# Side-chain swaps in a minibinder against a DUF86 domain protein

The starting design is a 67-residue minibinder that sets three helices and their connecting loops against a mostly helical patch of its target, a DUF86 domain-containing protein from Actinomycetes.

Target sequence: MSRTPQDHLHDALDHLEILARHMAAGDLDDQTVSDAVCLRLGAAIESVSKVPADVREPVLGDRWRAIWATRNRIAHLYVLVDRQIIEQTVDQDVPAFRDAIITMLESLD

Starting design: SVEEIKRIIEIIAQNQSEVRLANRAIDEAVASGEVADDEEGFVLMVRRIVETNPELRRMAEERLAAQ

Predicted complex (target, then binder):
């Protein structure tokens, strides 16, 4: 019936897996690929936002503010998001974000 | 206004160096704790950044005047 925190965290991981497939199959120079990557990144962050703060805060702490700001930039200021920002985020920040999601899932076991 | 800010952002988006300045200003606002929970709040934060950053404001006003 109701969506559980675990359901939201699994949704986030599913989005990041599809993001990784887009990166492997294509190139961020391709607008279609970059749009798909941004969509999946924003969706993954949105899924994590539905997780209770007492699950999210111990794992992400101060990092959540910047992660959520990234989703808002994608959702509301997309014309400012260029390929260099997307590439840096995917290379430097997404792996730690994915690991944090797994840690949150483990904390719920 | 929200519509005027969105138009200024679209003009800024036409120039890669202005995009980089705007993104740096947004990153600094986020780092300082200026975080909004919804679309309207985030747009207002960007407006404050553009209005308080003379270089970005000057560039946007020049492009609007040229139209």
């Amino acid at each position: 019936m109701s969506r559980t925190p675990q359901d939201h965290l699994h949704d986030a991981l599913d989005h990041l897996e599809i993001l990784a497939r887009h990166m492997a199959a294509g190139d961020l120079d391709d607008q279609t690929v970059s749009d798909a990557v941004c969509l999946r990144l924003g969706a993954a962050i949105e899924s994590v936002s539905k997780v209770p703060a007492d699950v999210r805060e111990p794992v992400l702490g101060d990092r959540w503010r910047a992660i959520w700001a990234t989703r808002n930039r994608i959702a509301h200021l997309y014309v400012l998001v260029d390929r260099q920002i997307i590439e840096q985020t995917v290379d430097q920040d997404v792996p730690a974000f994915r690991d944090a999601i797994i840690t949150m899932l483990e904390s719920l076991d | 206004s929200v519509e005027e800010i969105k138009r200024i952002i679209e003009i800024i988006a036409q120039n890669q160096s202005e995009v980089r300045l705007a993104n740096r200003a947004i990153d600094e606002a986020v780092a300082s704790g200026e975080v909004a929970d919804d679309e309207e709040g985030f747009v207002l934060m960007v407006r404050r950044i553009v209005e308080t950053n003379p270089e970005l404001r000057r560039m946007a006003e020049e492009r609007l005047a040229a139209q």

Binder helix 2 runs through the middle of the site, where Asn23, Ile26 and Asp27 surround target Arg73. From helix 3, Phe42 lies against target Asn72, Arg73 and Leu77, while Ile9 of helix 1 meets target Leu77 and Leu80. All structures and outcomes here are computed predictions, and none has been measured. Every swap is in the binder.

## Design 1: A22M + E39I

Ala22 in helix 2 grazes target Leu80, and Glu39 in helix 3 rests against target His76. The pair ranks lower than the start and is dropped. No reliable pose emerges, but His76 may prefer a polar neighbour to a branched hydrocarbon.

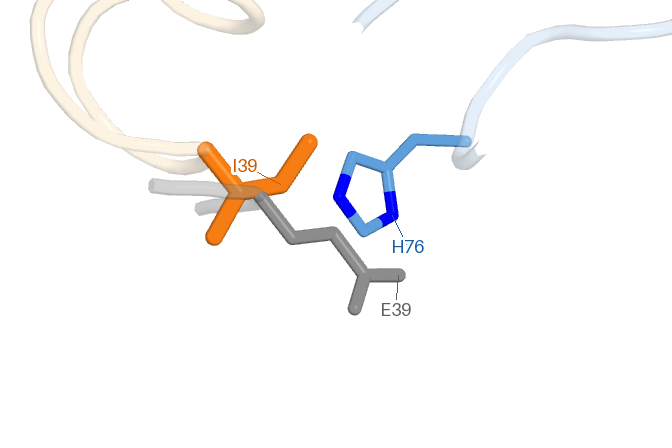
E39I beside target His76, with the old side chain gray, the new one orange and target residues blue. Throughout, dashed lines are the polar contacts of just the one model drawn; the text goes by what most predictions agree on, which may be fewer bonds.

## Design 2: E10D + V35T

Glu10 in helix 1 has no steady partner, and loop residue Val35 lies against target Arg65. This design is expected to be a much stronger binder and becomes the best design so far.

Asp10 just reaches target Val79, and Thr35 stays on Arg65. Elsewhere, binder Lys6 now meets target Leu77 and hydrogen-bonds to the His76 backbone, while the backbone of binder Ala36 bonds to target Trp68. Threonine keeps valine's shape but carries a hydroxyl, which may sit better beside a charged arginine.

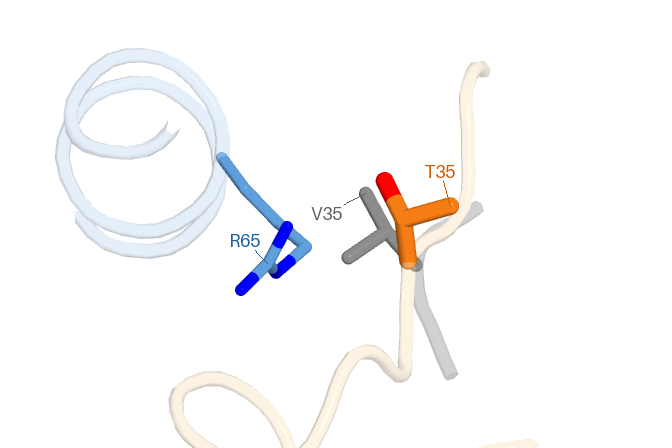
V35T next to target Arg65.

## Design 3: I26K + E34Y

Ile26 leans on target Arg73, and loop residue Glu34 brushes target Arg65. The swaps are predicted to be severely damaging and are discarded. The binder's placement becomes uncertain, plausibly because lysine brings a positive charge up against Arg73.

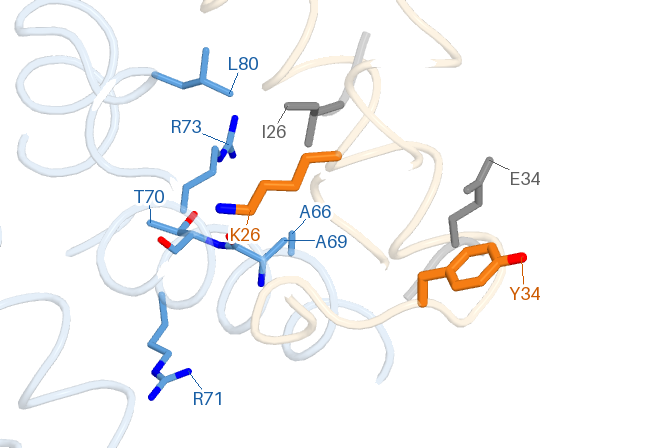
I26K + E34Y laid onto the earlier pose, near target Ala69, Arg73 and Leu80.

## Design 4: D10E + T35D

Asp10 lightly touches target Val79, and Thr35 sits on target Arg65. The pair is predicted to be tolerated, with no real gain, so design 2 stays.

Glu10 packs against Val79 and Asp35 against Arg65. Binder Val30 loses target Ala69, and the backbone bonds from binder Ala31 and Ala36 to target Arg65 and Trp68 disappear. This sequence differs from the start only at position 35, which suggests that a polar residue there accounts for the earlier gain.

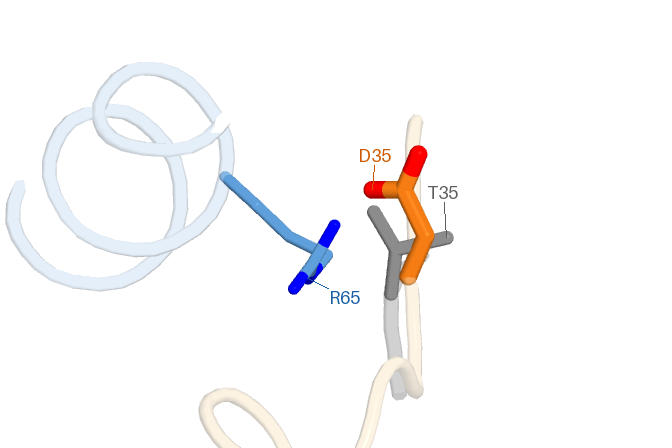
T35D alongside target Arg65.

## Design 5: D27A + D37F

Asp27 forms a salt bridge with target Arg73, and the backbone of loop residue Asp37 hydrogen-bonds to target Trp68. The design ranks far lower and is set aside, with no dependable pose. Alanine cannot pair with arginine's charge, and phenylalanine may disturb the loop, so either could be responsible.

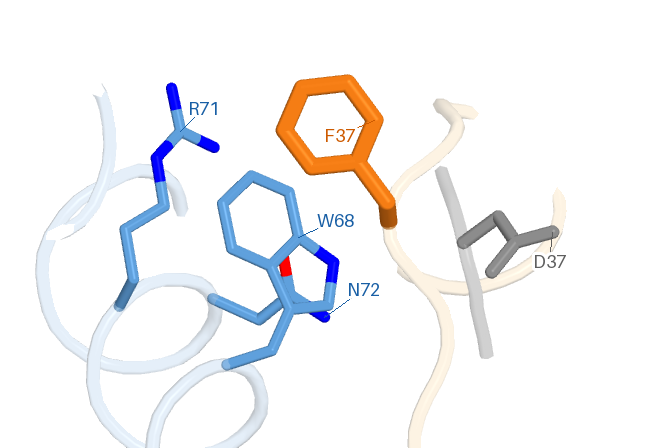
D37F with target Trp68, Arg71 and Asn72.

## Design 6: I26F + G33E

Ile26 contacts target Arg73, while loop residue Gly33 skims target Arg65. These swaps are expected to hurt badly and are not kept. The binding geometry is unresolved. A rigid ring may crowd Arg73, or the loop may need glycine's flexibility.

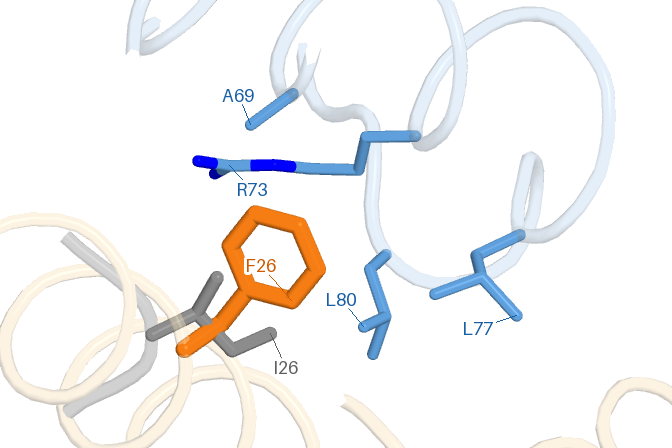
I26F among target Ala69, Arg73, Leu77 and Leu80.

## Design 7: D10L + F42E

Asp10 is at the fringe of target Val79, whereas Phe42 nestles among target Ala69, Asn72, Arg73 and Leu77. The result is expected to be a far weaker binder and is dropped. No clear pose forms, most likely because a carboxylate is costly to bury where an aromatic ring fits, though Leu10 may contribute.

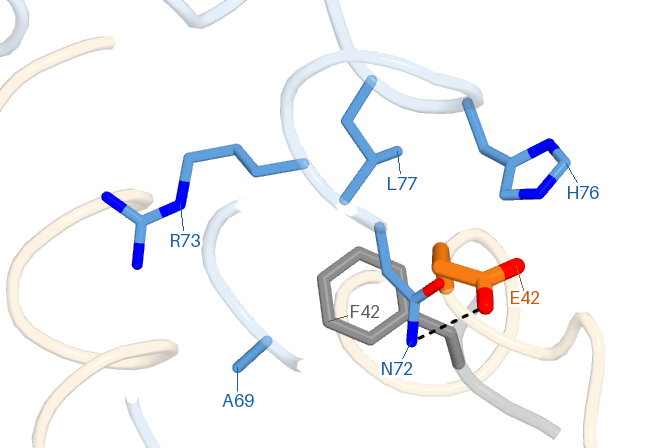
F42E facing target Asn72, Arg73 and Leu77.

## Design 8: R20N + F42K

Arg20 in helix 2 makes glancing contact with target Asp82 and Gln84, and Phe42 occupies its patch between target Ala69 and Leu77. This pair ranks far lower, leaving design 2 in place. The complex cannot be modelled with confidence. With both charges faring poorly at position 42, loss of the ring is the simplest shared explanation.

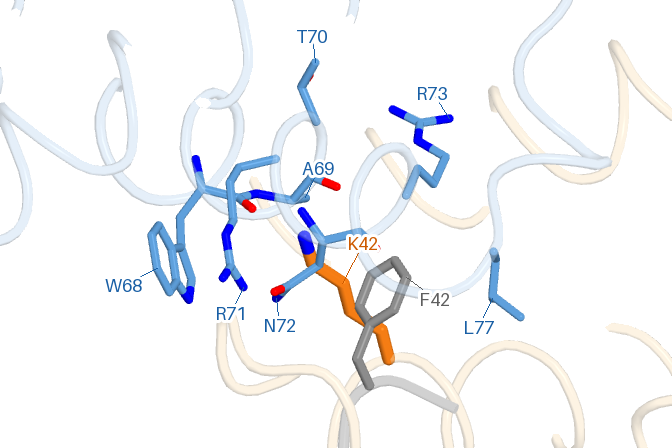
F42K superimposed on the earlier pose, with target Ala69, Asn72, Arg73 and Leu77.

## Design 9: A13S + Q16E

Loop residue Ala13 rests on target Val79, and Gln16 in helix 2 only just meets target Asp82. The design ranks about level with the best design so far and is not adopted. Ser13 keeps the Val79 contact, while Glu16 has no steady partner. This edge of the interface seems to accept modest changes.

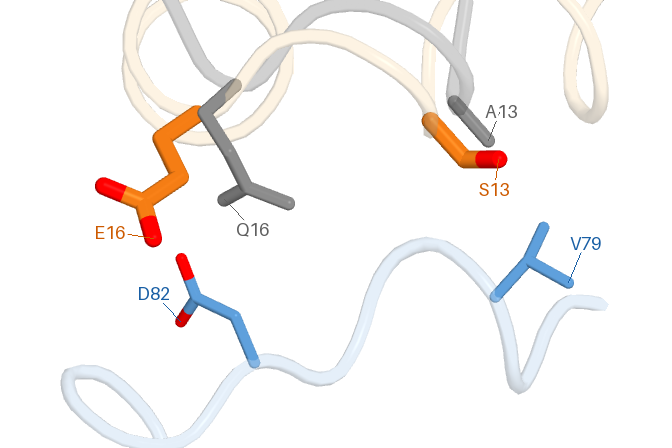
A13S + Q16E near target Val79 and Asp82.

## Design 10: I12M + E39Q

Ile12 in helix 1 grazes target Leu80, and Glu39 lies on target His76. The swaps are predicted to be very damaging and are discarded. There is no trustworthy pose to inspect. Glutamine keeps glutamate's shape without its charge, so the charge may matter near His76, although Met12 could instead upset the binder's own packing.

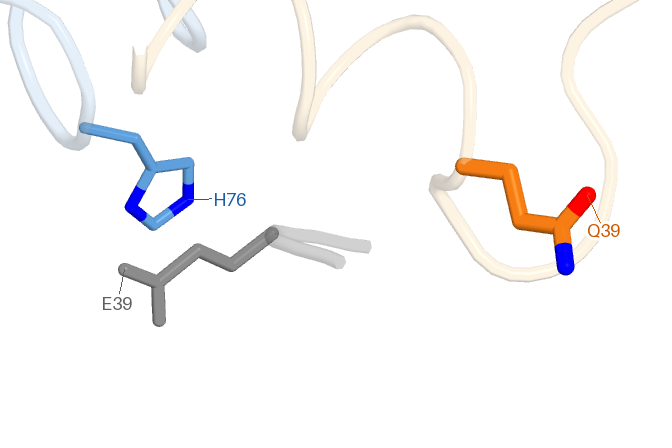
E39Q laid onto the earlier pose beside target His76.

## Design 11: D10E + V19K

Asp10 brushes target Val79, and Val19 in helix 2 sits against target Leu80. The pair is predicted to be advantageous, making this the best design so far.

The restored Glu10 and the new Lys19 both pack against Val79, and Lys19 also hydrogen-bonds to its backbone. Binder Ala31 loses its backbone bond to target Arg65. Lysine plausibly helps by laying its carbon chain along the valine while its amine reaches a carbonyl, but it is not tested alone.

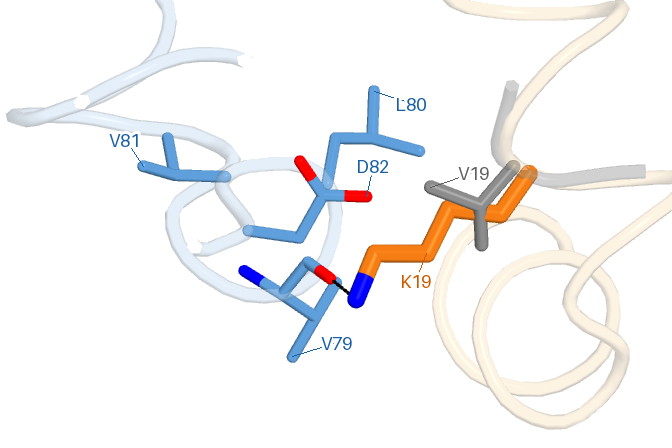
V19K with target Val79, Leu80, Val81 and Asp82.

## Design 12: A36M + F42M

The backbone of loop residue Ala36 bonds to target Trp68 and Asn72, and Phe42 covers target Asn72, Arg73 and Leu77. The design ranks far lower and is not kept.

Met36 touches target Ala69 and retains the Asn72 bond, but not the one to Trp68. Met42 meets target Asn72, His76 and Leu77, leaving Arg73. Binder Thr35 and Glu39 also lose target Arg65 and His76, respectively. Hydrophobicity alone may be insufficient at position 42, or the bulkier loop may shift the fit.

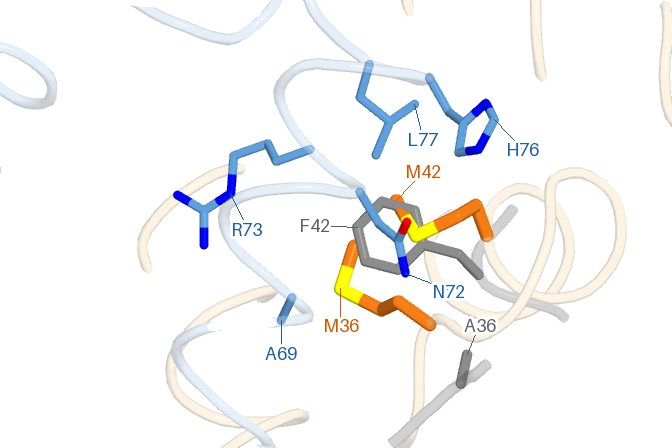
A36M + F42M amid target Ala69, Asn72, Arg73, His76 and Leu77.

## Design 13: A22L + I26L

Ala22 scarcely reaches target Leu80, and Ile26, one helical turn along, presses on target Arg73. The swaps are expected to help, and both are carried forward in the best design so far.

Leu22 now packs against Leu80, while Leu26 preserves the Arg73 contact. The longer side chain at 22 probably fills a hydrophobic gap, though the altered branching at 26 could also contribute.

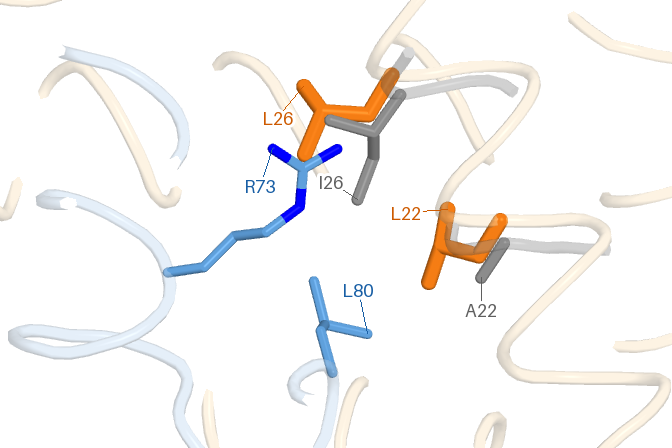
A22L + I26L against target Arg73 and Leu80.

## Design 14: L26D + D27E

Leu26 lies along target Arg73, and Asp27 pairs with its charge. This version is expected to be a much weaker binder and is dropped. It finds no convincing pose. Extra negative charge apparently cannot replace nonpolar packing on the arginine's stem, and the longer Glu27 may misalign the salt bridge.

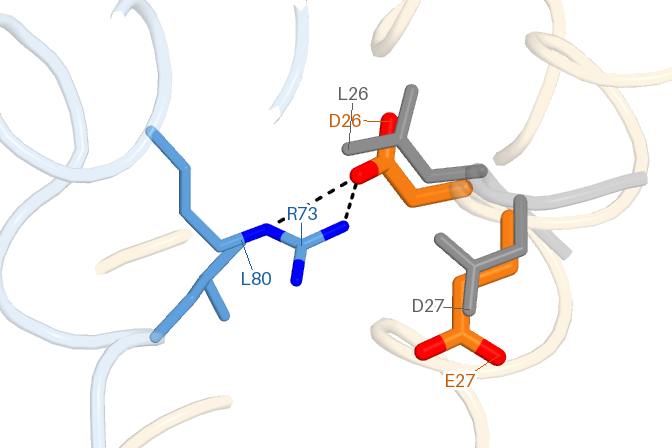
L26D + D27E by target Arg73 and Leu80.

## Design 15: N23D + L26D

Asn23 hydrogen-bonds to target Arg73 and the backbone of target Leu80, while Leu26 flanks Arg73. The pair is predicted to be highly damaging, so design 13 stays. No pose is reliable, but aspartate lacks the amide that lets asparagine donate a bond to a backbone carbonyl. That loss may compound the removal of leucine.

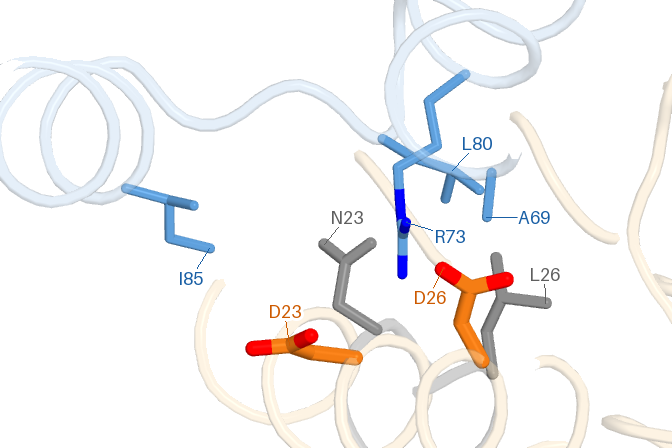
N23D + L26D placed on the earlier pose, with target Ala69, Arg73, Leu80 and Ile85.

## Design 16: V30I + F42W

Val30 in helix 2 fits against target Arg65, Ala66 and Ala69, with a backbone bond to Arg65. Phe42 contacts target Asn72, Arg73 and Leu77. Enlarging both is expected to hurt greatly, and neither swap is kept.

Ile30 retains the bond but packs only against Ala69, and Trp42 trades Arg73 for Ala69. Binder Lys6 and Ile9 leave target Leu77, and Lys6 loses its bond to target His76. Binder Ile9 and Lys19 pick up target Leu80, and binder Ala13 gains target Val79. The pattern suggests that added bulk tilts the binder out of its seat.

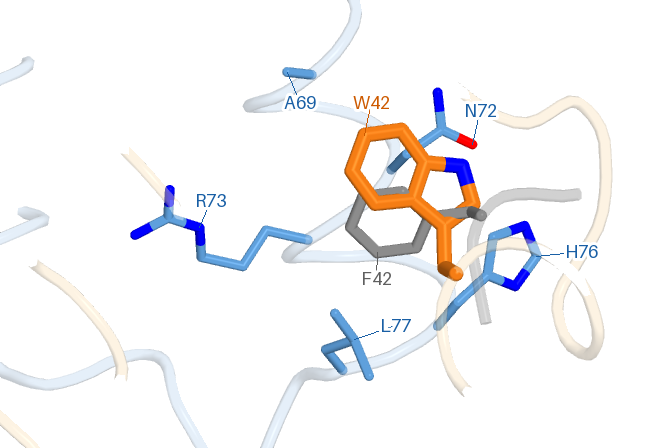
F42W surrounded by target Ala69, Asn72, Arg73, His76 and Leu77.

## Design 17: Q16E + E34P

Gln16 and Glu34 make only faint contact with target Asp82 and Arg65, respectively. The design ranks far lower and is discarded. Its pose is uncertain, and such marginal contacts do not explain the drop. Since Q16E is tolerated in design 9, suspicion falls on proline constraining the loop.

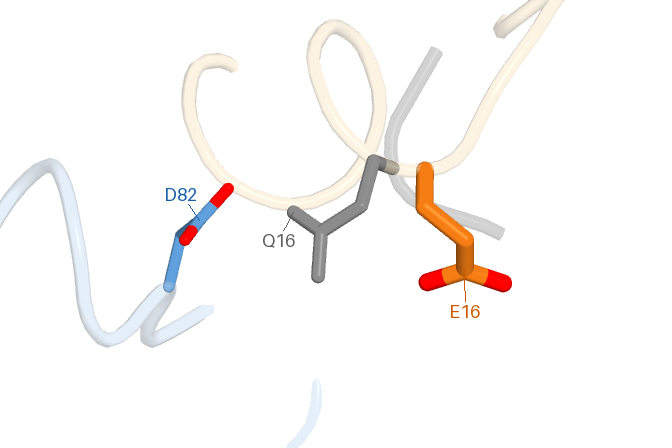
Q16E overlaid on the earlier pose near target Asp82.

## Design 18: V30W + E34Q

Val30 sits close against target Arg65, Ala66 and Ala69, and Glu34 skims Arg65. The swaps are predicted to be severely damaging and are not adopted. The binder has no well-defined placement. Tryptophan is probably too large for this close approach of helices, though losing the charge of Glu34 may also matter.

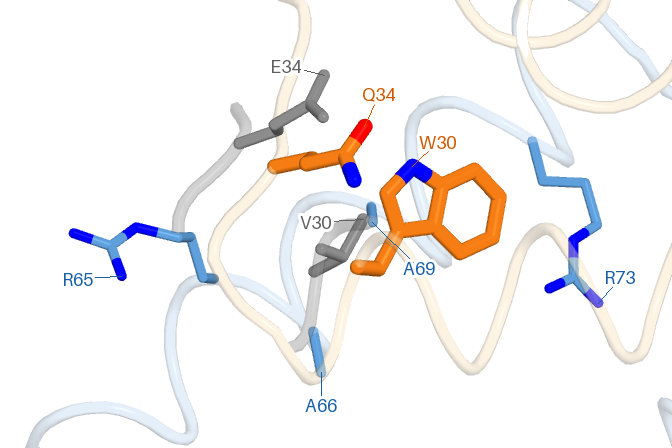
V30W + E34Q with target Arg65, Ala66, Ala69 and Arg73.

## The final design and what this target wants

Design 13 is the best overall. It carries V19K + A22L + I26L + V35T, ranks far higher than the start and has a confidently predicted interface.

Final sequence: SVEEIKRIIEIIAQNQSEKRLLNRALDEAVASGETADDEEGFVLMVRRIVETNPELRRMAEERLAAQ

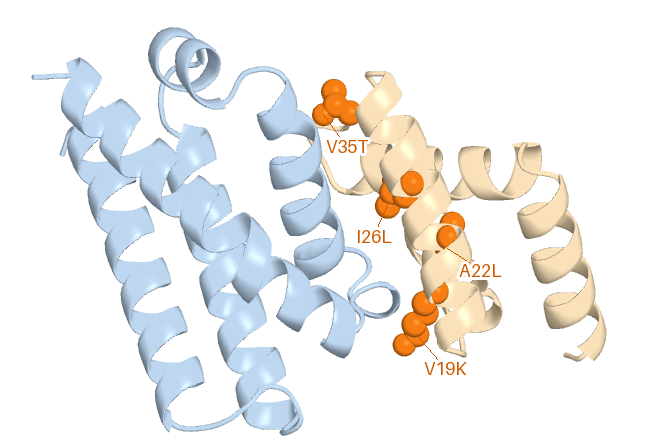
The final complex, with the target pale blue, the binder pale orange and side chains that differ from the start as orange spheres.

The predictions favor a binder built around target Arg73, with Asn23 supplying hydrogen bonds, Asp27 a salt bridge, and an aliphatic residue at 26 and Phe42 the packing. Around that centre, they favor leucine at 22 against target Leu80, lysine at 19 reaching the backbone of target Val79, and glutamate at 39 beside target His76. Near target Arg65, they prefer a compact valine at 30 and a small polar residue at 35. Binder Lys6, Ile9 and Val46 cover target Leu77, though no swap tests them.

Because the swaps come in pairs, most single-position preferences remain inferences. With that caution, the predictions argue against charged or aromatic residues at binder position 26, replacing Phe42, adding bulk at 30, and altering Asn23, Asp27 or Glu39. They also favor leaving the binder's loop residues on either side of position 35 as they are.